The target was a bacterial oxidoreductase of the short-chain dehydrogenase/reductase (SDR) family, possibly represented by a single domain. The site comprised a β-strand and the helices and loops around it.

Target sequence: MTKALLPHLSKGAVIINSTSVTAYKGSEQLLDYSATKGALVAFTRSLSQNLVEKGIRVNAVAPGPVWTPLIPSSFDAEKVSHFGDQVPMKRAGQPYEIAGAYLYLASDESSYMTGQVLHPNGGVIVNS

Starting minibinder, 74 residues: NHYEKRKRLLKKGVNMLVLYIKPKKDISKEEAADEEEALINDALKEFGFRIVDRDARETKKNIIVTIYYEKIPQ

A model of the two together, with the target as the first chain:
């Protein structure tokens, strides 16, 4: 498996894996967030271990609910009014509050990070 | 269109993987996306995932490939 990836990946590439930023169907169910995160973490760690010798970093972002243009256009007014109530901060995050994690992981400022997950999720406690 | 397709995928709660790669001579962003999809597909299947869509765009420094994927149903 890992050998199938080696001939095609660019040296110095950066890979950022993420759960859906909306988590809409399961966003009010923190259990679904945790279960989805487990699969993401396992895949991210495996891929990072296989690519570290090539200098390719593989990390992940697991955001909580995020206000995007898709939210008001995708949900009825009742769902929109409660979007984000389930996290400790009692609000959804703004795109800029998530974008920073992606920018950081894509940049050389995170050069010592691989196989890791950032959780900009409004305060939901997750085990590493 | 892409906006409506992306909106539908995000409503399903699909995951995404983003690759930042350097532009290569004579490779279009579409060709780069094909190469990355092929590379990632076997790894995703091993962890019980399947690719459902992809997107590619180019900046001055990078080709950015986004692969949307979901868990394979039992």
């Amino acid at each position: 498996m890992t050998k199938a990836l080696l001939p095609h990946l660019s040296k110095g590439a950066v890979i950022i894996n993420s759960t859906s930023v909306t988590a809409y169907k399961g966003s009010e169910q923190l259990l679904d967030y945790s279960a989805t995160k487990g699969a993401l973490v396992a895949f991210t760690r495996s891929l990072s271990q296989n690519l570290v010798e090539k200098g390719i970093r593989v990390n992940a972002v697991a955001p909580g609910p995020v206000w995007t243009p898709l939210i008001p256009s995708s949900f009825d007014a009742e769902k929109v009014s409660h979007f984000g109530d389930q996290v400790p901060m009692k609000r959804a995050g703004q795109p800029y509050e998530i974008a920073g994690a992606y920018l950081y992981l894509a940049s050389d400022e995170s050069s010592y990070m691989t196989g890791q997950v950032l959780h900009p999720n409004g305060g939901v406690i997750v085990n590493s | 269109n892409h906006y409506e397709k992306r909106k539908r995928l995000l409503k399903k709660g699909v995951n995404m993987l983003v690759l930042y790669i350097k532009p290569k001579k004579d490779i279009s962003k579409e060709e780069a996306a094909d190469e990355e999809e092929a590379l990632i597909n076997d790894a995703l299947k091993e962890f019980g995932f399947r690719i459902v869509d992809r997107d590619a765009r180019e900046t001055k420094k990078n080709i950015i490939v986004t692969i949307y994927y979901e868990k394979i149903p039992q």

All structures and effects on binding were computed rather than measured. The starting design had no reliable placement on the target. Each candidate introduced mutations into the incumbent, the best binder up to that point.

## Candidate 1

The mutation p.Glu46Lys reversed a charge in the binder's second helix, where no contacts could yet be assigned. The modelled interaction was essentially unchanged. The binder still lacked a reliable placement, and the mutation was dropped.

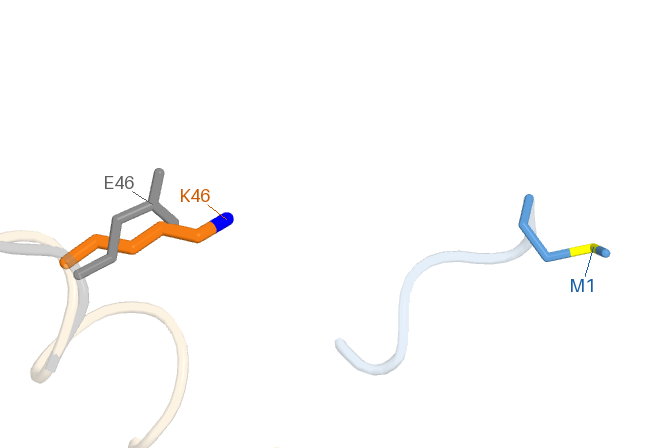
Binder p.Glu46Lys is shown with target Met1, with the old side chain in gray, the new one in orange and the target residue in blue. Each close-up shows one of several predicted models, with close polar atoms joined by dashes; the discussion ignores those that don't recur across predictions.

## Candidate 2

In the binder's first strand, p.Val18Ile enlarged a valine that had no assignable contacts. The modelled interaction became stronger, and this candidate became the incumbent. Binder Ile18 formed a backbone hydrogen bond with target Ile16 and packed against target Tyr102. The extra carbon probably improved hydrophobic contact while preserving the β-branching that suits a strand.

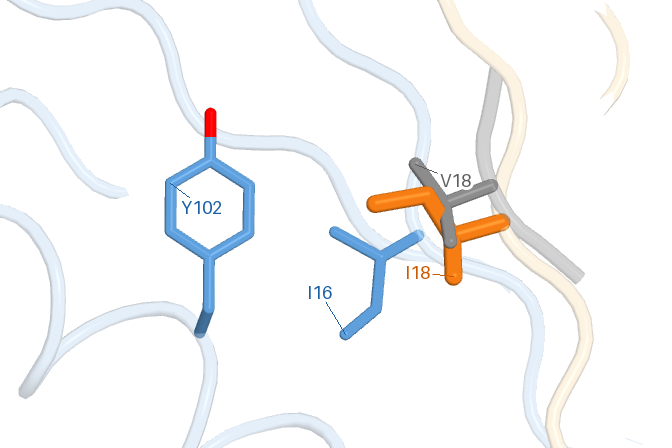
Binder p.Val18Ile is shown with target Ile16 and Tyr102.

## Candidate 3

The first-helix mutation p.Leu10Gln replaced a leucine whose backbone hydrogen-bonded to target Thr22. It made little difference to the modelled interaction and was not kept. Binder Gln10 had no persistent contact, but new packing elsewhere against target Leu9 and Leu47 may have compensated.

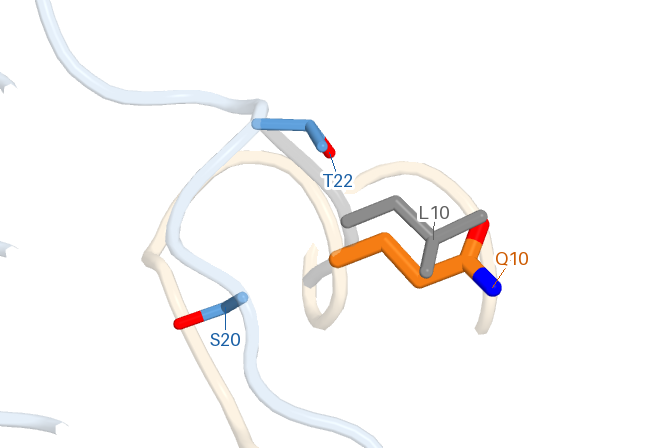
Binder p.Leu10Gln is shown with target Ser20 and Thr22.

## Candidate 4

In the second helix, p.Leu39Ile altered a residue lying against target Leu5, His8 and Leu9. The modelled interaction held level, and the incumbent stood. Isoleucine reached the same residues, suggesting that this patch accepted either branching pattern.

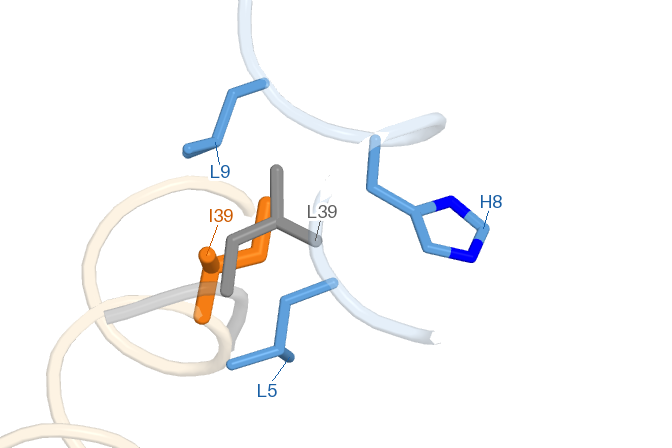
Binder p.Leu39Ile is shown with target Leu5, His8 and Leu9.

## Candidate 5

This candidate combined p.Ile40Leu and p.Phe47Gln in the second helix with p.Tyr69Gln in the third strand. The isoleucine had grazed target Leu47, the phenylalanine had contacted target Met1, Ala42, Phe43 and Ser46, and the tyrosine had hydrogen-bonded to target Asn17. The modelled interaction became much weaker, and the set was rejected. The binder could no longer be placed reliably. Loss of the broad phenylalanine contact was a plausible cause, although it was not tested alone.

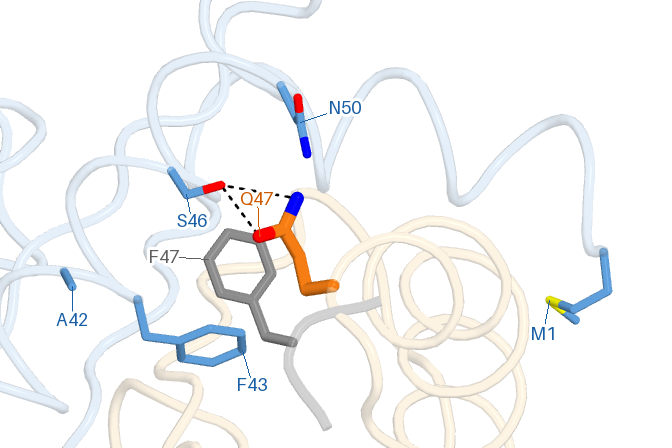
Binder p.Phe47Gln is shown with target Met1, Ala42, Phe43, Ser46 and Asn50.

## Candidate 6

The first-strand mutations p.Leu19Ile and p.Tyr20Phe replaced a leucine touching target Ile15 and a tyrosine touching target Ile16 and Ala106. The modelled interaction strengthened, and both were carried forward. Those contacts persisted, as did a backbone hydrogen bond to target Val14, against which binder Phe20 now also packed. Better strand preference and a less polar ring may each have helped.

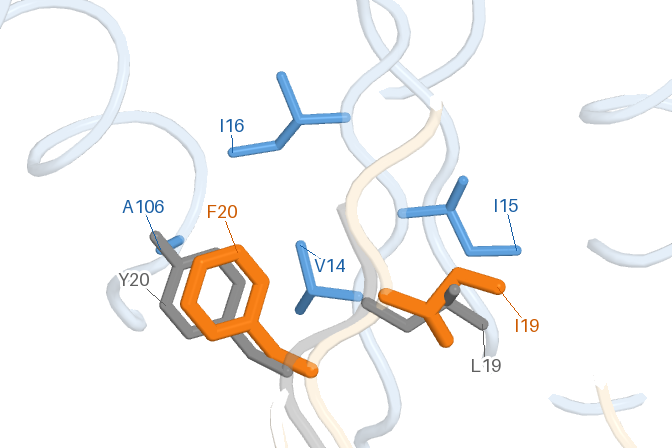
Binder p.Tyr20Phe and p.Leu19Ile are shown with target Val14, Ile15, Ile16 and Ala106.

## Candidate 7

Three helical mutations, p.Leu10Val, p.Glu36Asp and p.Ala43Asn, changed residues that respectively hydrogen-bonded to target Thr22, brushed target Leu9 and contacted target Phe43. The modelled interaction was about as strong as before, so none was retained. Binder Val10 met target Ala23 and Leu70, while the other two kept their partners. The binder shifted, losing two backbone hydrogen bonds elsewhere and gaining one, so gains and losses may have balanced.

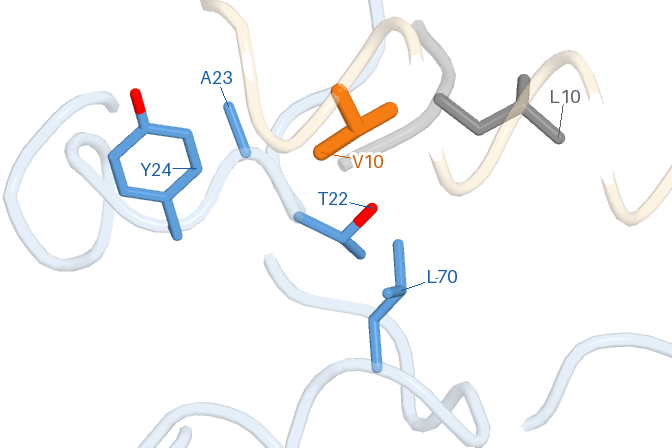
Binder p.Leu10Val is shown with target Thr22, Ala23, Tyr24 and Leu70.

## Candidate 8

Here p.Leu17Met in the first strand accompanied p.Val14Ile and p.Lys22Pro in the flanking loops. The leucine had contacted target Ile15 and Asn17, the valine had shared a backbone hydrogen bond with target Ser20, and the lysine had grazed target Ser10. A much stronger modelled interaction made this candidate the incumbent.

Binder Ile14 had no stable contact, binder Met17 lay against target Ile15, and binder Pro22 met target Gly12. The binder moved, and its Glu36 now packed against target Gly12 and Ala13 and hydrogen-bonded to the latter's backbone. Proline may have stiffened the strand's exit in a favorable shape, but the three contributions could not be separated.

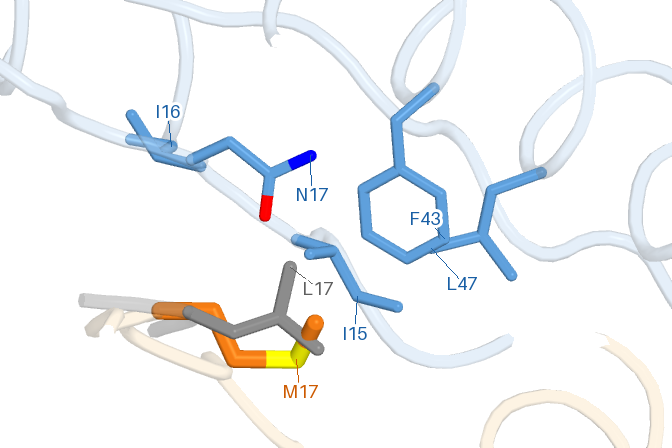
Binder p.Leu17Met is shown with target Ile15, Ile16, Asn17, Phe43 and Leu47.

## Candidate 9

The reversion p.Ile19Leu changed a strand residue packed against target Ile15. The modelled interaction weakened sharply, and isoleucine was kept. Leucine only skimmed target Val14 and Ile15, and the displaced binder lost its Glu36 contacts with the target loop. In this setting, β-branching appeared important for seating the strand.

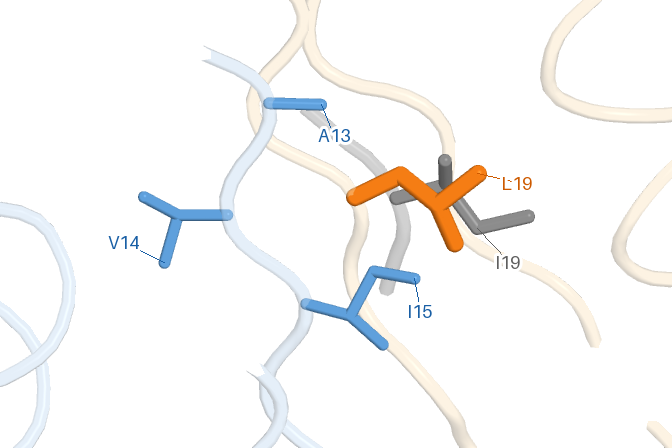
Binder p.Ile19Leu is shown with target Ala13, Val14 and Ile15.

## Candidate 10

The strand mutations p.Ile21Leu and p.Tyr69Ala replaced an isoleucine lightly touching target Ala13 and a tyrosine resting on target Phe43. The pair gave a far weaker modelled interaction and was discarded. Binder Leu21 made only marginal contacts and Ala69 no steady ones, while a shift disengaged binder Glu36 from the target loop. Either lost aromatic packing or lost β-branching could have been responsible.

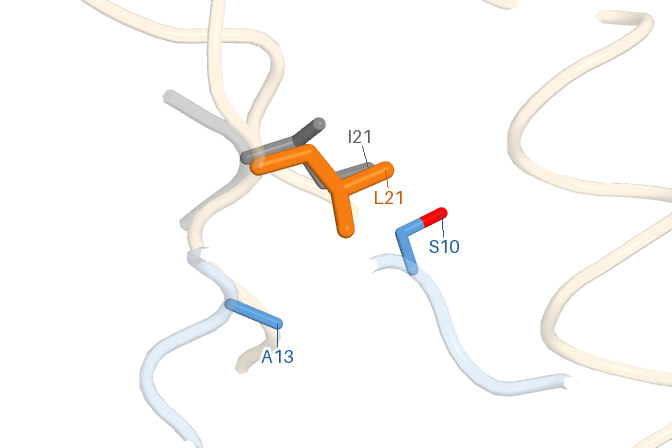
Binder p.Ile21Leu is shown with target Ser10 and Ala13.

## Candidate 11

With p.Phe20Tyr, a hydroxyl returned to the first-strand ring that contacted target Ile16 and Ala106. The modelled interaction became much weaker, and phenylalanine stayed. Tyrosine kept both contacts and the backbone bond to target Val14, but the binder shifted and lost its Glu36 loop contacts. The hydroxyl was probably hard to accommodate on this nonpolar patch.

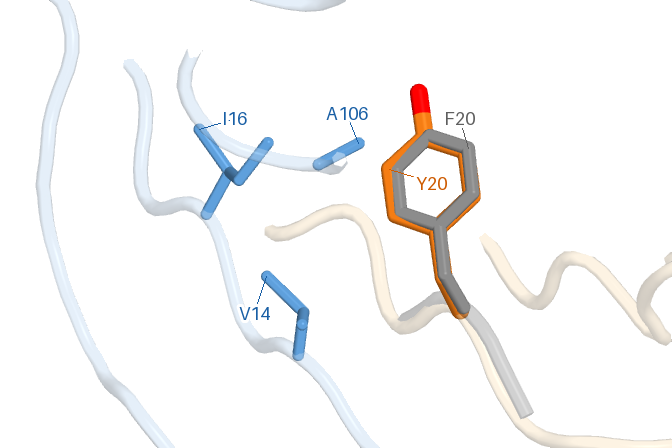
Binder p.Phe20Tyr is shown with target Val14, Ile16 and Ala106.

## Candidate 12

This candidate paired p.Lys12Arg, at a first-helix position without stable contacts, with p.Ile18Leu, at the strand position engaging target Ile16 and Tyr102. The modelled interaction weakened greatly, and neither was adopted. Contacts at both positions were unchanged and did not explain the result. Binder Glu36 again left the target loop as the pose shifted, possibly because leucine seated the strand differently.

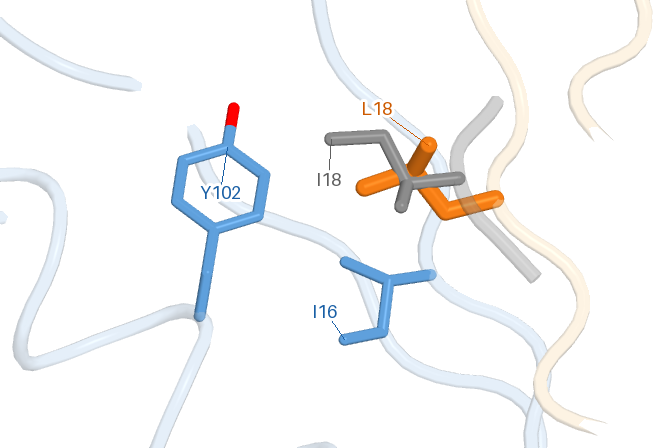
Binder p.Ile18Leu is shown with target Ile16 and Tyr102.

## Candidate 13

The mutations p.Gly13Leu, p.Phe20His and p.Leu44Val replaced a loop glycine without lasting contacts, the ring on target Ile16 and Ala106, and a second-helix leucine on target Phe43. The modelled interaction was weaker, leaving the incumbent in place. Binder Leu13 found no steady partner and binder Val44 still reached target Phe43, but binder His20 no longer packed against target Ile16. Its smaller, more polar ring may have contributed to the loss.

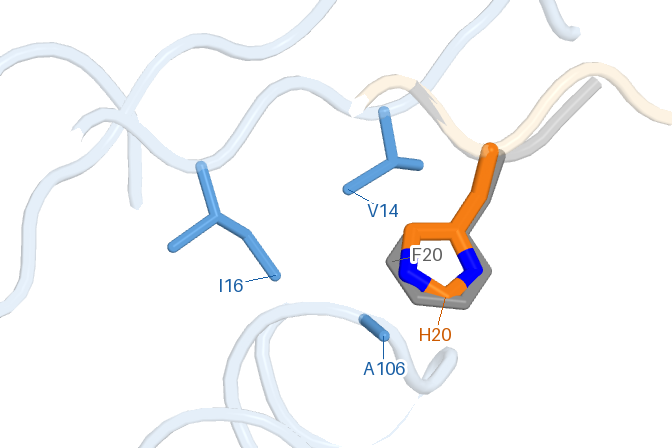
Binder p.Phe20His is shown with target Val14, Ile16 and Ala106.

## Candidate 14

Alone, p.Phe20Ile exchanged the ring spanning target Ile16 and Ala106 for an aliphatic side chain. A much weaker modelled interaction ruled it out. Isoleucine retained the backbone bond and contact with target Ala106 but lost target Ile16, and the binder moved. Hydrophobicity apparently did not suffice without the ring's reach.

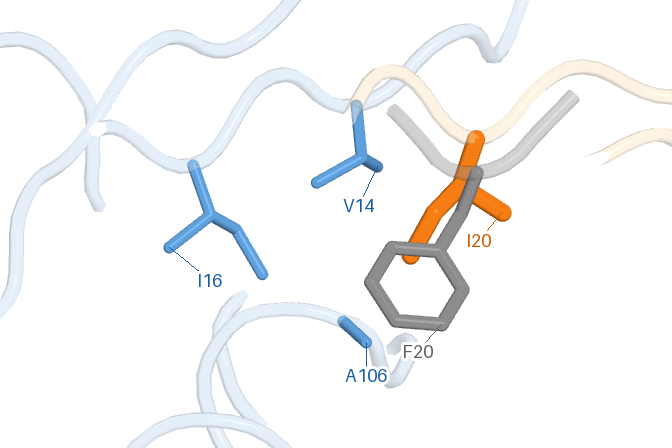
Binder p.Phe20Ile is shown with target Val14, Ile16 and Ala106.

## Candidate 15

The mutation p.Gly13Tyr placed a ring in the loop preceding the first strand, where glycine had no persistent contact. The modelled interaction became far weaker, and glycine was retained. The tyrosine reached target Tyr24, but the binder shifted and its Glu36 loop contacts disappeared. Glycine may have permitted a turn or close approach that larger residues hindered.

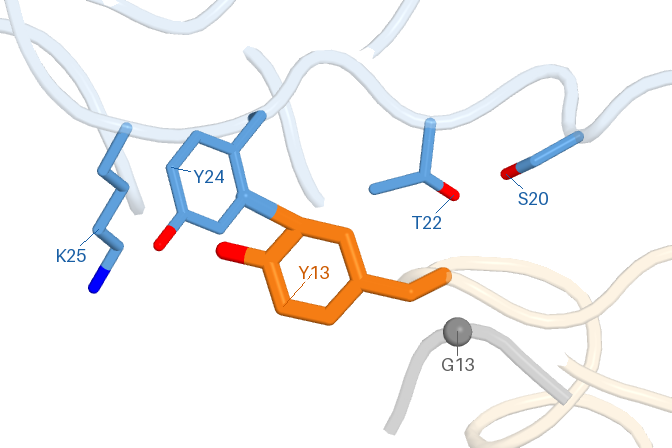
Binder p.Gly13Tyr is shown with target Ser20, Thr22, Tyr24 and Lys25.

## Candidate 16

Here p.Lys11Glu changed a first-helix residue grazing target Leu70, while p.Met17Phe and p.Ile19Met changed two strand residues on target Ile15. The modelled interaction weakened markedly, and all three were dropped. Binder Glu11 made only glancing contacts. Both strand residues still met target Ile15, and binder Phe17 added target Asn17, Phe43 and Leu47. That extra packing apparently could not offset other changes, including the loss of binder Glu36's loop contacts.

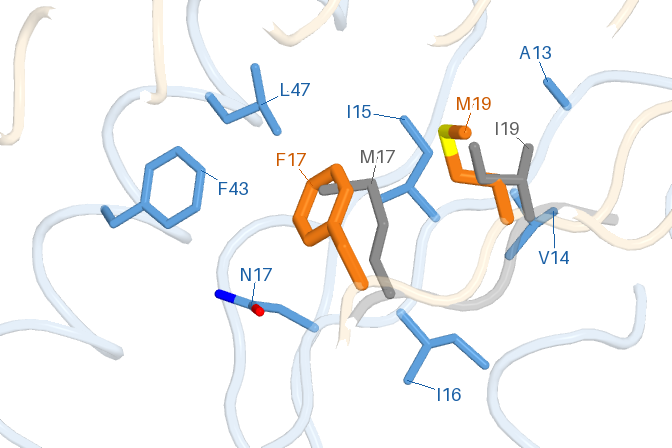
Binder p.Met17Phe and p.Ile19Met are shown with target residues including Ile15, Asn17, Phe43 and Leu47.

## Candidate 17

In the second helix, p.Leu39Thr and p.Glu46Ser shortened a leucine contacting target Lys54 and Ile56 and a glutamate hydrogen-bonded to target Asn50. The modelled interaction was much weaker, and the pair was rejected. In the shifted pose, binder Thr39 met target Leu9, binder Ser46 had no stable partner, and binder Glu36 lost its loop contacts. The shorter side chains probably lacked the necessary reach, though neither was tested alone.

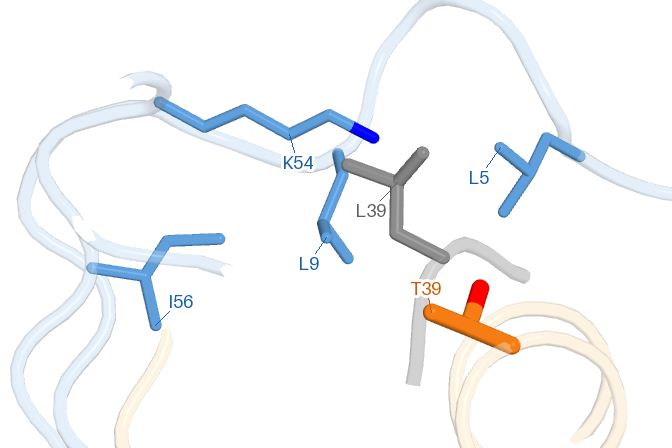
Binder p.Leu39Thr is shown with target Leu5, Leu9, Lys54 and Ile56.

## Final design and target preferences

Candidate 8 was the best overall, with a confidently predicted interface and a much stronger modelled interaction than the starting design. It carried p.Val14Ile, p.Leu17Met, p.Val18Ile, p.Leu19Ile, p.Tyr20Phe and p.Lys22Pro.

Final sequence: NHYEKRKRLLKKGINMMIIFIPPKKDISKEEAADEEEALINDALKEFGFRIVDRDARETKKNIIVTIYYEKIPQ

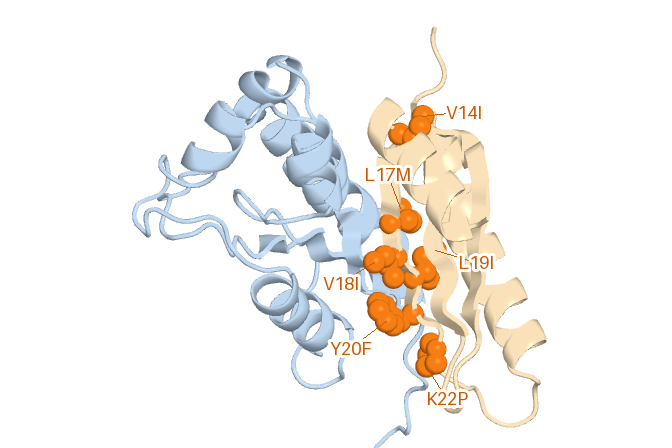
The final complex is shown with the target in pale blue, the binder in pale orange and side chains differing from the start as orange spheres.

The predictions favored a binder that paired with the target's strand, through backbone hydrogen bonds from binder Met16, Ile18 and Phe20 to target Ser18, Ile16 and Val14, respectively. Isoleucine was preferred at binder positions 18 and 19, against target Tyr102 and Ile15, and phenylalanine at binder position 20, across target Ile16 and Ala106.

Beside the strand, the favored design covered target Phe43 with the hydrophobic binder residues Leu44, Phe47, Phe49 and Tyr69. Binder Leu39 reached target Lys54 and Ile56, and binder Glu46 hydrogen-bonded to target Asn50. Binder Pro22 and Glu36 engaged the target loop around Gly12. Every later candidate lost some or all of that glutamate's contacts, although this may have been a sign of altered seating rather than the cause of weakening.

On the binder, the predictions argued against leucine at position 19, tyrosine or isoleucine at 20 and tyrosine at 13. Less directly, combined mutations argued against histidine at 20, leucine at 18, removing the rings at 47 and 69, and shortening 39 and 46.